# Reading a nanobody interface on a PDC sensor domain

The target is a PDC sensor domain-containing protein from unclassified *Pseudomonas*, and the sequence shown may be only one domain of it. PDC sensor domains commonly detect small molecules outside the bacterial cell.

Target sequence: GMPSQAEQHLRQFLHRDARIELIYLVDAQGIQVSENLFAADLADQTRESAKGRNWAARPWFQKARDSGRCHITPVYRSAATDAFCFTLSVPVLDERGQTRYVIGVDVRLSALLDQTTDWREALQVPLSRAGRA

The site combines three characters. Target residues R47, R53, R58 and R77 bring positive charge. L22, Y24, F38, W55 and W60 offer greasy and aromatic surface. P59, T73, P74, Y76 and T87 form a further patch, with E48, S49, A79 and A80 also in reach.

The binder is a nanobody, a single antibody domain that makes contact through its loops (CDRs) and part of its framework. Residues are counted straight along each chain, not by an antibody scheme.

Starting binder: EVQLQESGGGLVQAGGSLRLSCAASGRLGDDYIVGWFRQAPGKEREFVAEIALSDDSTYYADSVKGRFTISRDNAKNTVYLQMNSLKPEDTAVYYCAAENRYSVLPAYWGQGTQVTVSS

Modelled complex:
């Protein structure tokens, strides 16, 4: 289905960008529709299934969904690396500008020094396919 | 640095009640969320309930809504899970976890406490 195709695209993006620890896809209602996609150097981490988890009450989801713009959290300590990180919430909009999905991206703090990346464009989730589903 | 210790598990008949406790060794801060997960034999660990330390807002998995209540005692650094109307399907090891509200990954886990519900 559409989440599985998006998952494959996000895995390819994750493989090519060493700044990223973790990517996850969430629908407009806040339900996670992908597994947590970990960077290759973190692949052996024990973890629960993340599909079906509801993030509607979390600020990283709400702020991206409601504004239709990317949101960056405060810095926090990563449970995956025990180093500092932050979360980017990247909304995927339909033709009317309404949020269809939110992509969560946990990013290593060192990447903060390179703030030129347009994450919506870089992730390239196809809006036309998401809109037809 | 913060350690979580669960207690209150045991054997109970269907329809009965148990209260689980999760004691934290130190203060977690307002940007943390404490929750409960459970894992039945042969199944993946699944979310049960959570409480935000900033404002005590709560969220529950659909399978436990109306039967389970999560609460906390800030003075004791303890979170509780009151489990009523227990069913055999609730049989699992219950884990306490704490995660930063900006994260999707728990940072701290307890060791788990067994809950067994007999028919």
């Amino acid at each position: 289905g559409m989440p599985s195709q998006a998952e494959q695209h996000l895995r390819q993006f994750l493989h090519r960008d060493a700044r990223i620890e973790l990517i996850y896809l969430v629908d407009a209602q806040g339900i996670q529709v992908s597994e947590n996609l970990f960077a290759a150097d973190l692949a052996d981490q024990t973890r629960e299934s993340a599909k079906g988890r509801n993030w509607a009450a979390r600020p990283w989801f709400q702020k991206a969904r409601d504004s239709g713009r990317c949101h960056i959290t405060p810095v926090y300590r990563s449970a995956a690396t025990d180093a500092f990180c932050f979360t980017l919430s990247v909304p995927v909009l339909d033709e009317r500008g309404q949020t269809r999905y939110v992509i969560g991206v946990d990013v290593r703090l060192s990447a903060l020094l390179d703030q030129t990346t347009d994450w919506r464009e870089a992730l390239q989730v196809p809006l036309s396919r998401a809109g037809r589903a | 640095e913060v350690q979580l210790q669960e207690s209150g598990g045991g054997l109970v008949q269907a329809g009965g009640s148990l209260r689980l406790s999760c004691a934290a060794s130190g203060r977690l801060g307002d940007d943390y969320i404490v929750g409960w997960f459970r894992q039945a034999p042969g199944k993946e660990r699944e979310f049960v309930a959570e409480i935000a330390l900033s404002d005590d807002s709560t969220y529950y998995a659909d399978s436990v809504k109306g039967r389970f209540t999560i609460s906390r005692d800030n003075a004791k650094n303890t979170v509780y899970l009151q489990m009523n109307s227990l069913k055999p399907e609730d049989t699992a090891v219950y884990y306490c976890a704490a995660e930063n509200r900006y994260s999707v990954l728990p940072a701290y886990w307890g060791q788990g406490t067994q809950v067994t519900v007999s028919s």

Structures and outcomes alike are computed: each effect is a model's judgment of the interface, with no laboratory confirmation, and whether any of these designs really binds is unknown. In each round, mutations are made to the best design so far, the parent.

## Round 1: N100Y/R101Y/Y102V/P106T

Does N100Y/R101Y/Y102V/P106T, all in CDR3, leave the binder's predicted affinity intact? No, the predicted affinity drops, and the parent stays as it was. The binder's Y102 touches target residues P59, T73, P74 and Y76, and its backbone hydrogen-bonds to T87. V102 keeps only T73 and Y76. Y101 gains contact with P59, while Y100 still meets Y76 as N100 did. A likely reason is that small valine cannot replace the broad aromatic ring of tyrosine, though four mutations arrive together and none can be blamed alone.

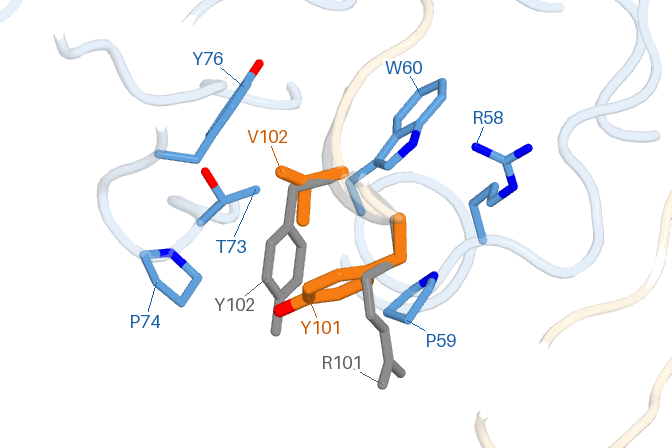
Close-up of Y102V and R101Y, with the old side chains gray, the new ones orange and target residues R58, P59, W60, T73, P74 and Y76 blue. Only one of the repeated predictions is pictured each time, with dashes for its possible hydrogen bonds; the discussion ignores those that don't recur across predictions.

## Round 2: R101I/A107S

Would you expect R101I/A107S, both in CDR3, to loosen this binder's hold on the target? No, the model expects it to tighten, and both mutations carry forward into a new parent. R101 has only slight contact with the target's R58, P59 and W60, whereas I101 sits firmly against P59. Residue 107 stays at the edge, near A79, before and after. Perhaps a greasy side chain suits P59 better than a positive charge placed near the target's own R58. The pair is not separated here, so the credit remains shared.

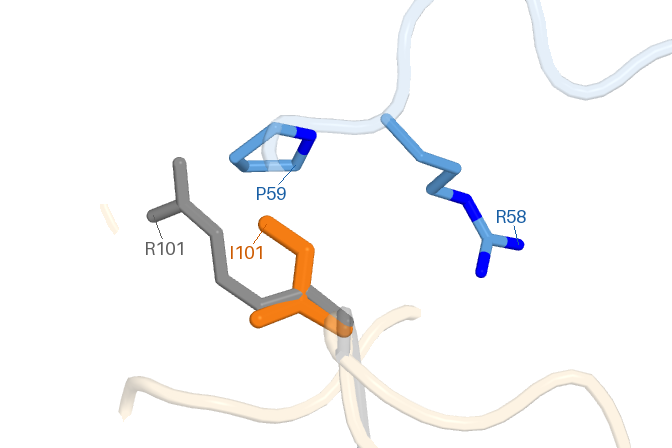
Close-up of R101I beside target residues R58 and P59.

## Round 3: E50P/Y59K/S103K/S107R

In terms of predicted binding, is the E50P/Y59K/S103K/S107R variant an improvement or a regression over the parent? A regression, and a large one, so the parent stands. In the parent, E50 in CDR2 forms salt bridges with the target's R53 and R58, Y59 hydrogen-bonds to N54, and S103 touches Y76 while its backbone bonds to R58. The model finds no dependable placement for the variant, so its new contacts cannot be read. One plausible cause is charge: the set removes a negative side chain and adds three positive ones facing an arginine-rich site. Which mutation matters most is not resolved.

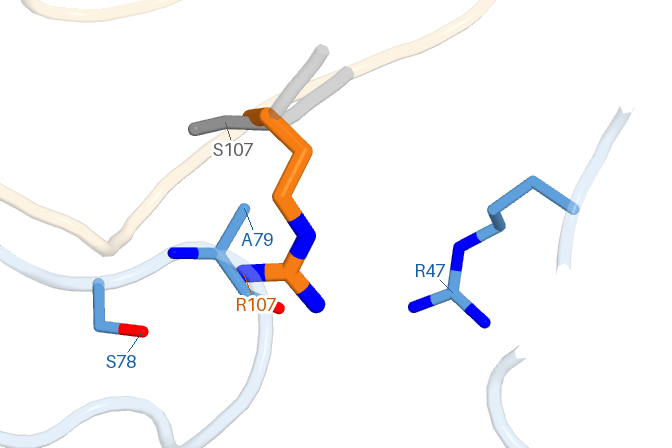
Close-up of S107R, with the variant laid onto the earlier design's pose, near target residues R47, S78 and A79.

## Round 4: I101H/S107R

Is this a worse binder after I101H/S107R than the parent is? No, it is predicted to bind about as well, and the parent is kept. H101 still rests on the target's P59. R107 reaches further than S107 did, meeting A79 and forming a salt bridge with D82, but it also lies close to the like-charged R77. Elsewhere, the binder's F37 and E99 lose their contacts with R53. The attraction to D82 may be offset by the repulsion from R77 and these losses.

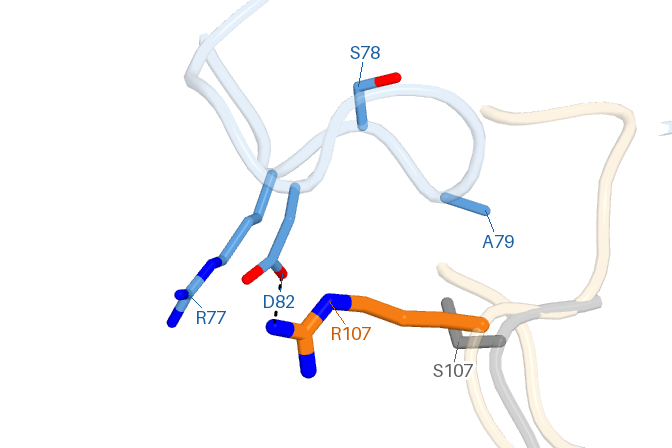
Close-up of S107R near target residues R77, S78, A79 and D82.

## Round 5: Y59R

How does Y59R, in CDR2, change affinity for the target? By prediction, it probably leaves it unchanged, and the parent remains. Y59 hydrogen-bonds to the target's N54 and lies against it; R59 only grazes N54 and A57. Two contacts with R53, from the binder's F47 and E50, also disappear. Such losses might suggest a weaker design, yet the prediction holds level, and the contacts don't explain why. Position 59 seems to carry little of the modelled interface.

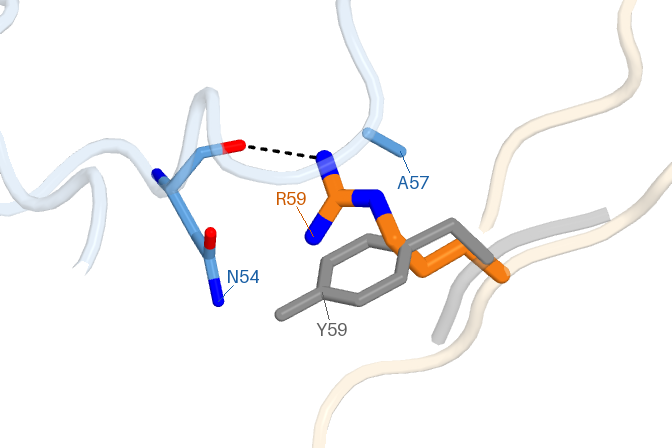
Close-up of Y59R near target residues N54 and A57.

## Round 6: V104I

Is predicted binding to the target preserved in the V104I variant? Preserved and improved, so I104 enters the parent. This CDR3 residue points into the greasy part of the site. V104 touches the target's Y24, W55 and W60; I104 keeps all three and adds L22. The extra carbon probably fills the pocket a little better. There is a price nearby, as L105 loses A79 and A80 and E99 loses its salt bridge with R53, though E99 still pairs with R58.

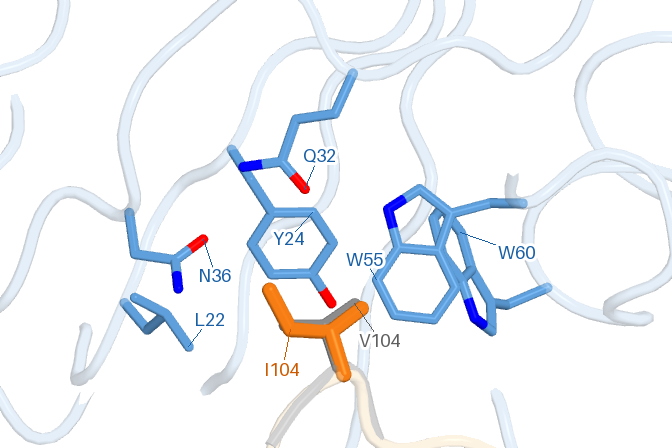
Close-up of V104I among target residues L22, Y24, Q32, N36, W55 and W60.

## Round 7: E99Q

Does E99Q, in CDR3, leave the binder's predicted affinity intact? Yes, it comes out essentially intact, and the parent keeps E99. The glutamate forms a salt bridge with the target's R58. Glutamine is similar in size but uncharged, and it has only light contact with R53, W55 and R58. The lost charge may matter little because the binder's E50 also faces these arginines.

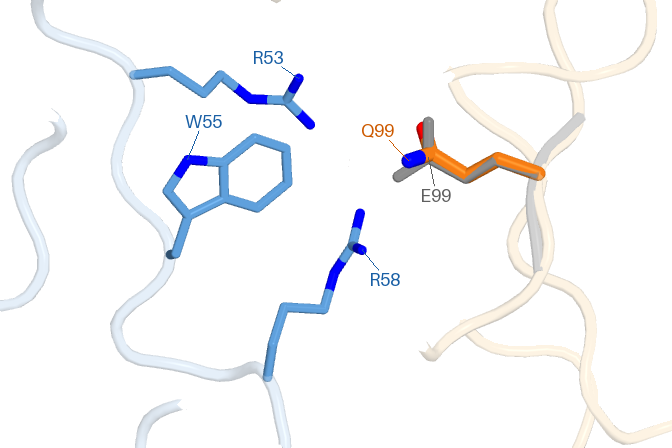
Close-up of E99Q near target residues R53, W55 and R58.

## Round 8: I33V/D56G/Y59V/E99Q

Would you expect I33V/D56G/Y59V/E99Q to loosen this binder's hold on the target? No, the hold is predicted to tighten, and all four mutations carry forward. That is surprising from the contacts. V33, in CDR1, touches the target's R58 more lightly than I33 did. In CDR2, V59 gives up N54 for a faint contact with A57, and residue 56 has no steady target contact either way. Q99 again lacks the salt bridge to R58. The one gain is a hydrogen bond from the backbone of I101 to R58, which hardly accounts for the result. E99Q alone was level in the previous round, but the other three are untested singly in this parent.

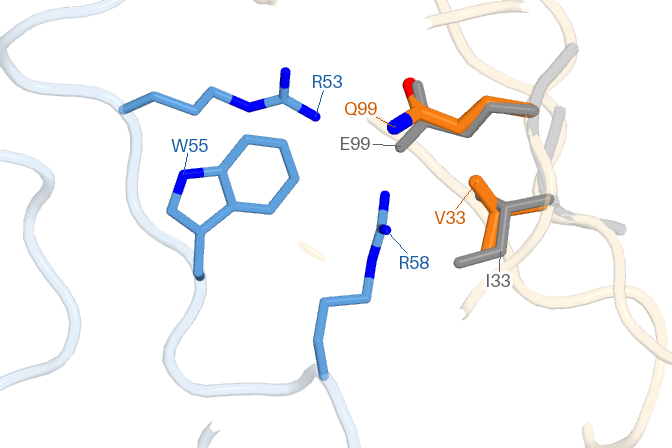
Close-up of E99Q and I33V near target residues R53, W55 and R58.

## Round 9: Q99E/S103G

In terms of predicted binding, is the Q99E/S103G variant an improvement or a regression over the parent? Neither; it performs on par, and the parent is unchanged. E99 regains salt bridges with the target's R53 and R58. G103 loses the side-chain contact with Y76 but keeps its backbone hydrogen bond to R58. The restored charge may add little where E50 already supplies one, or a small gain and a small loss may cancel.

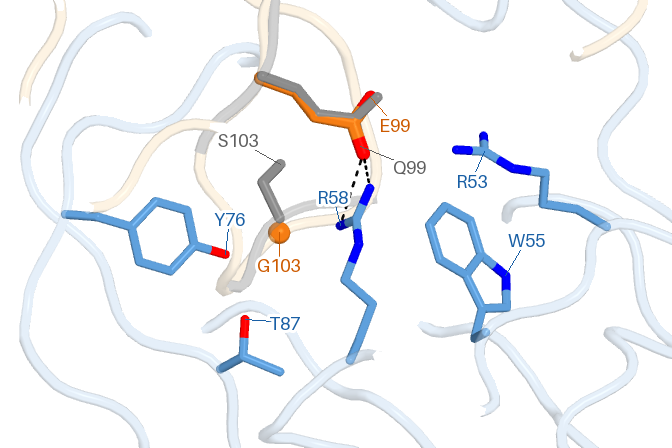
Close-up of S103G and Q99E near target residues R53, W55, R58, Y76 and T87.

## Round 10: Y102L/I104V/L105R/P106L

Is this a worse binder after Y102L/I104V/L105R/P106L than the parent is? Yes, it is predicted to bind far worse, and the parent stays. L102 keeps the target's T73, P74 and Y76 but loses P59 and the backbone hydrogen bond to T87. V104 gives up L22. R105 still touches L22 but no longer F38, while L106 gains E48. A likely contributor is the charged arginine put where a greasy leucine had met greasy residues, but the four mutations cannot be told apart.

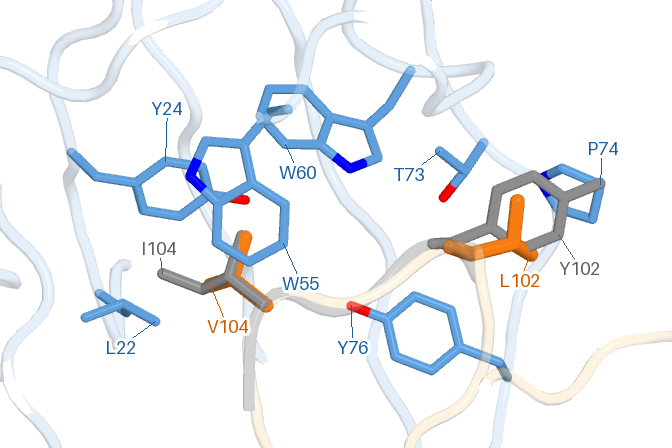
Close-up of Y102L and I104V among target residues L22, Y24, W55, W60, T73, P74 and Y76.

## Round 11: Q99E

How does Q99E, on its own, change affinity for the target? The prediction is that it probably leaves it unchanged, so Q99 stays in the parent. E99 forms salt bridges with the target's R53 and R58, where Q99 has only light contacts. As before, the likely reading is that a second negative charge is optional while E50 is present.

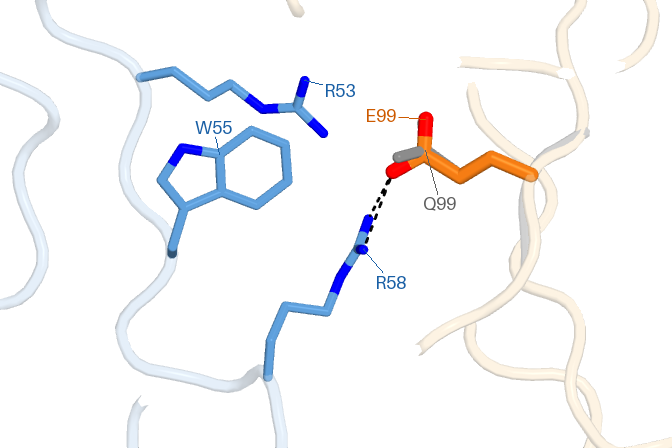
Close-up of Q99E near target residues R53, W55 and R58.

## Round 12: E50Y

Is predicted binding to the target preserved in the E50Y variant? No, it is sharply reduced, and the parent keeps E50. This CDR2 glutamate holds salt bridges with both R53 and R58 of the target. With tyrosine there, the model no longer places the binder reliably, so no replacement contacts can be described. Tyrosine is bulkier and has no negative charge to offer two arginines, which probably explains the fall. Here a single mutation isolates the effect.

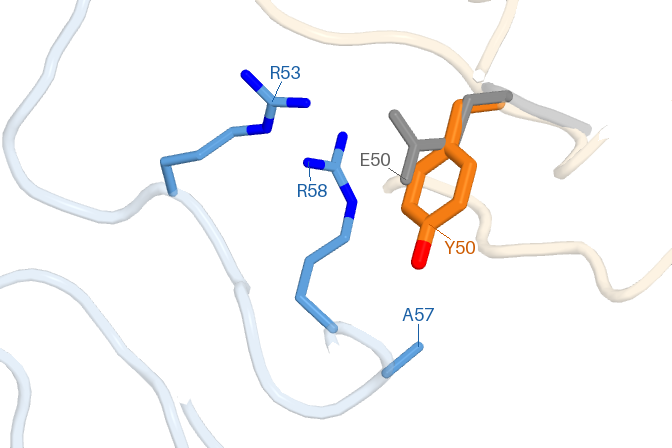
Close-up of E50Y, with the variant laid onto the earlier design's pose, near target residues R53, A57 and R58.

## Round 13: S103G

Does S103G, in CDR3, leave the binder's predicted affinity intact? Yes, it is essentially intact, and the parent keeps S103. The glycine loses contact with the target's Y76, but the backbone hydrogen bond to R58 survives. Nearby, Q99 gains a hydrogen bond to R58 while the backbone of I101 loses one. The small serine side chain probably contributes little.

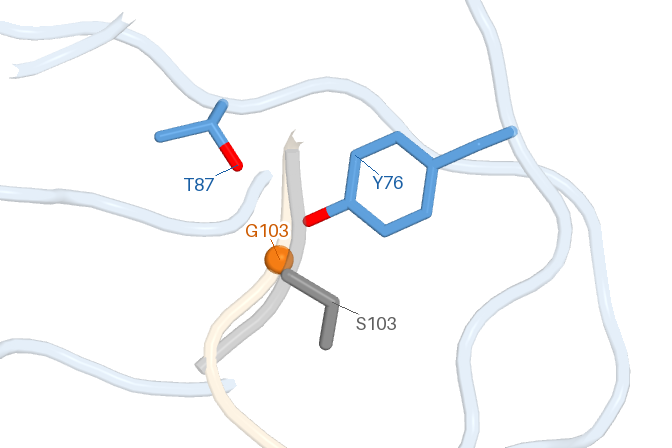
Close-up of S103G near target residues Y76 and T87.

## Round 14: I101V

Would you expect I101V to loosen this binder's hold on the target? No, the predicted hold is unchanged, and I101 stays. V101 still rests on the target's P59, and its backbone still hydrogen-bonds to R58. Valine is slightly smaller but equally greasy, which probably suffices here.

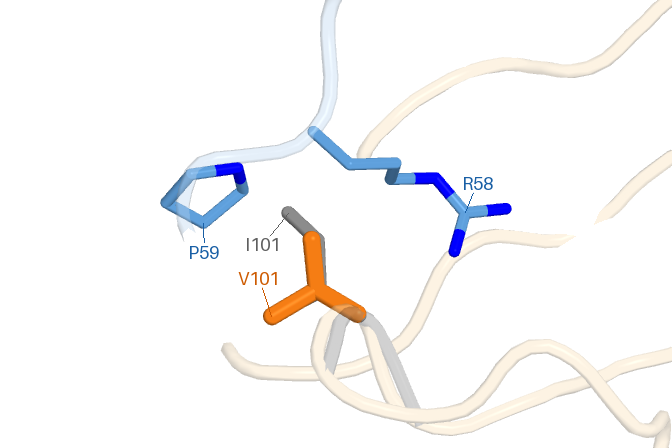
Close-up of I101V near target residues R58 and P59.

## Round 15: I104V

In terms of predicted binding, is the I104V variant an improvement or a regression over the parent? Neither; it performs on par, and I104 remains. V104 loses the target's L22 but keeps Y24, W55 and W60, while L105 gains A79. The reverse mutation helped in round 6, in a different parent, so the value of the extra carbon seems to depend on its surroundings.

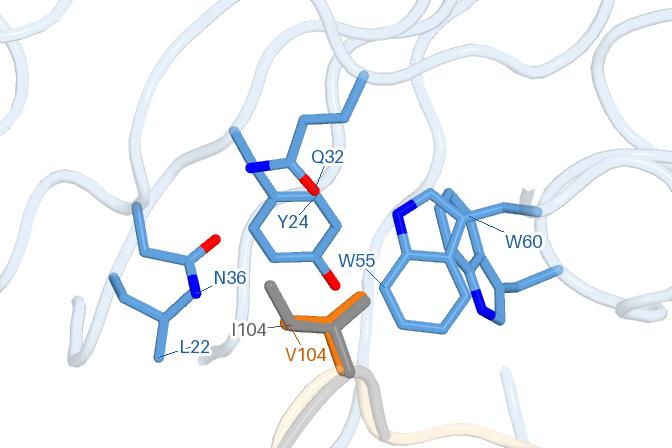
Close-up of I104V among target residues L22, Y24, Q32, N36, W55 and W60.

## The final design

The best design is the parent that emerged from round 8. It differs from the start by I33V, D56G, Y59V, E99Q, R101I, V104I and A107S, and is predicted to bind far better.

Final binder: EVQLQESGGGLVQAGGSLRLSCAASGRLGDDYVVGWFRQAPGKEREFVAEIALSDGSTVYADSVKGRFTISRDNAKNTVYLQMNSLKPEDTAVYYCAAQNIYSILPSYWGQGTQVTVSS

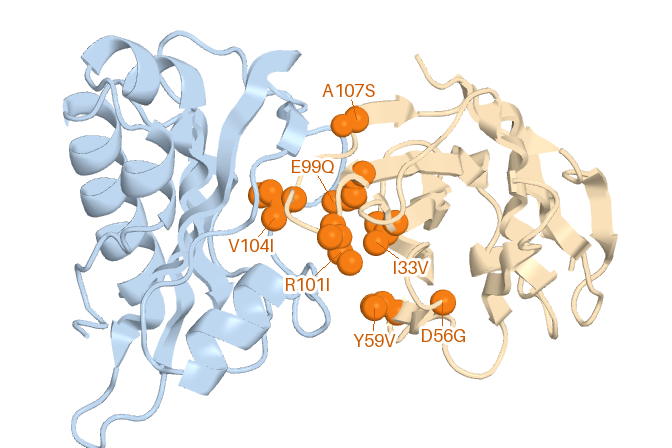
The whole final complex, with the target pale blue, the binder pale orange and the side chains that differ from the start shown as orange spheres.

## What this target wants from a binder

The clearest lesson is at position 50. The predictions favor a negative side chain facing the target's R53 and R58; tyrosine alone undoes the modelled interface, and proline does no better within a group. A second negative charge at 99 appears optional, since glutamate and glutamine come out level.

In CDR3, position 104 calls for a compact greasy side chain against Y24, W55 and W60; isoleucine and valine both serve, with isoleucine ahead in one parent only. Position 101 also accepts isoleucine or valine against P59, and histidine is tolerated alongside S107R.

Keeping tyrosine at 102 and leucine at 105 is the cautious choice. Both groups that change Y102 do worse, and the one that adds arginine at 105 does much worse, but neither position is tested alone.

Positions 59 and 103 look forgiving: Y59R and S103G are each level. What the predictions warn against is losing the negative charge at 50, and, less certainly, piling positive charge onto a binder that faces so many arginines.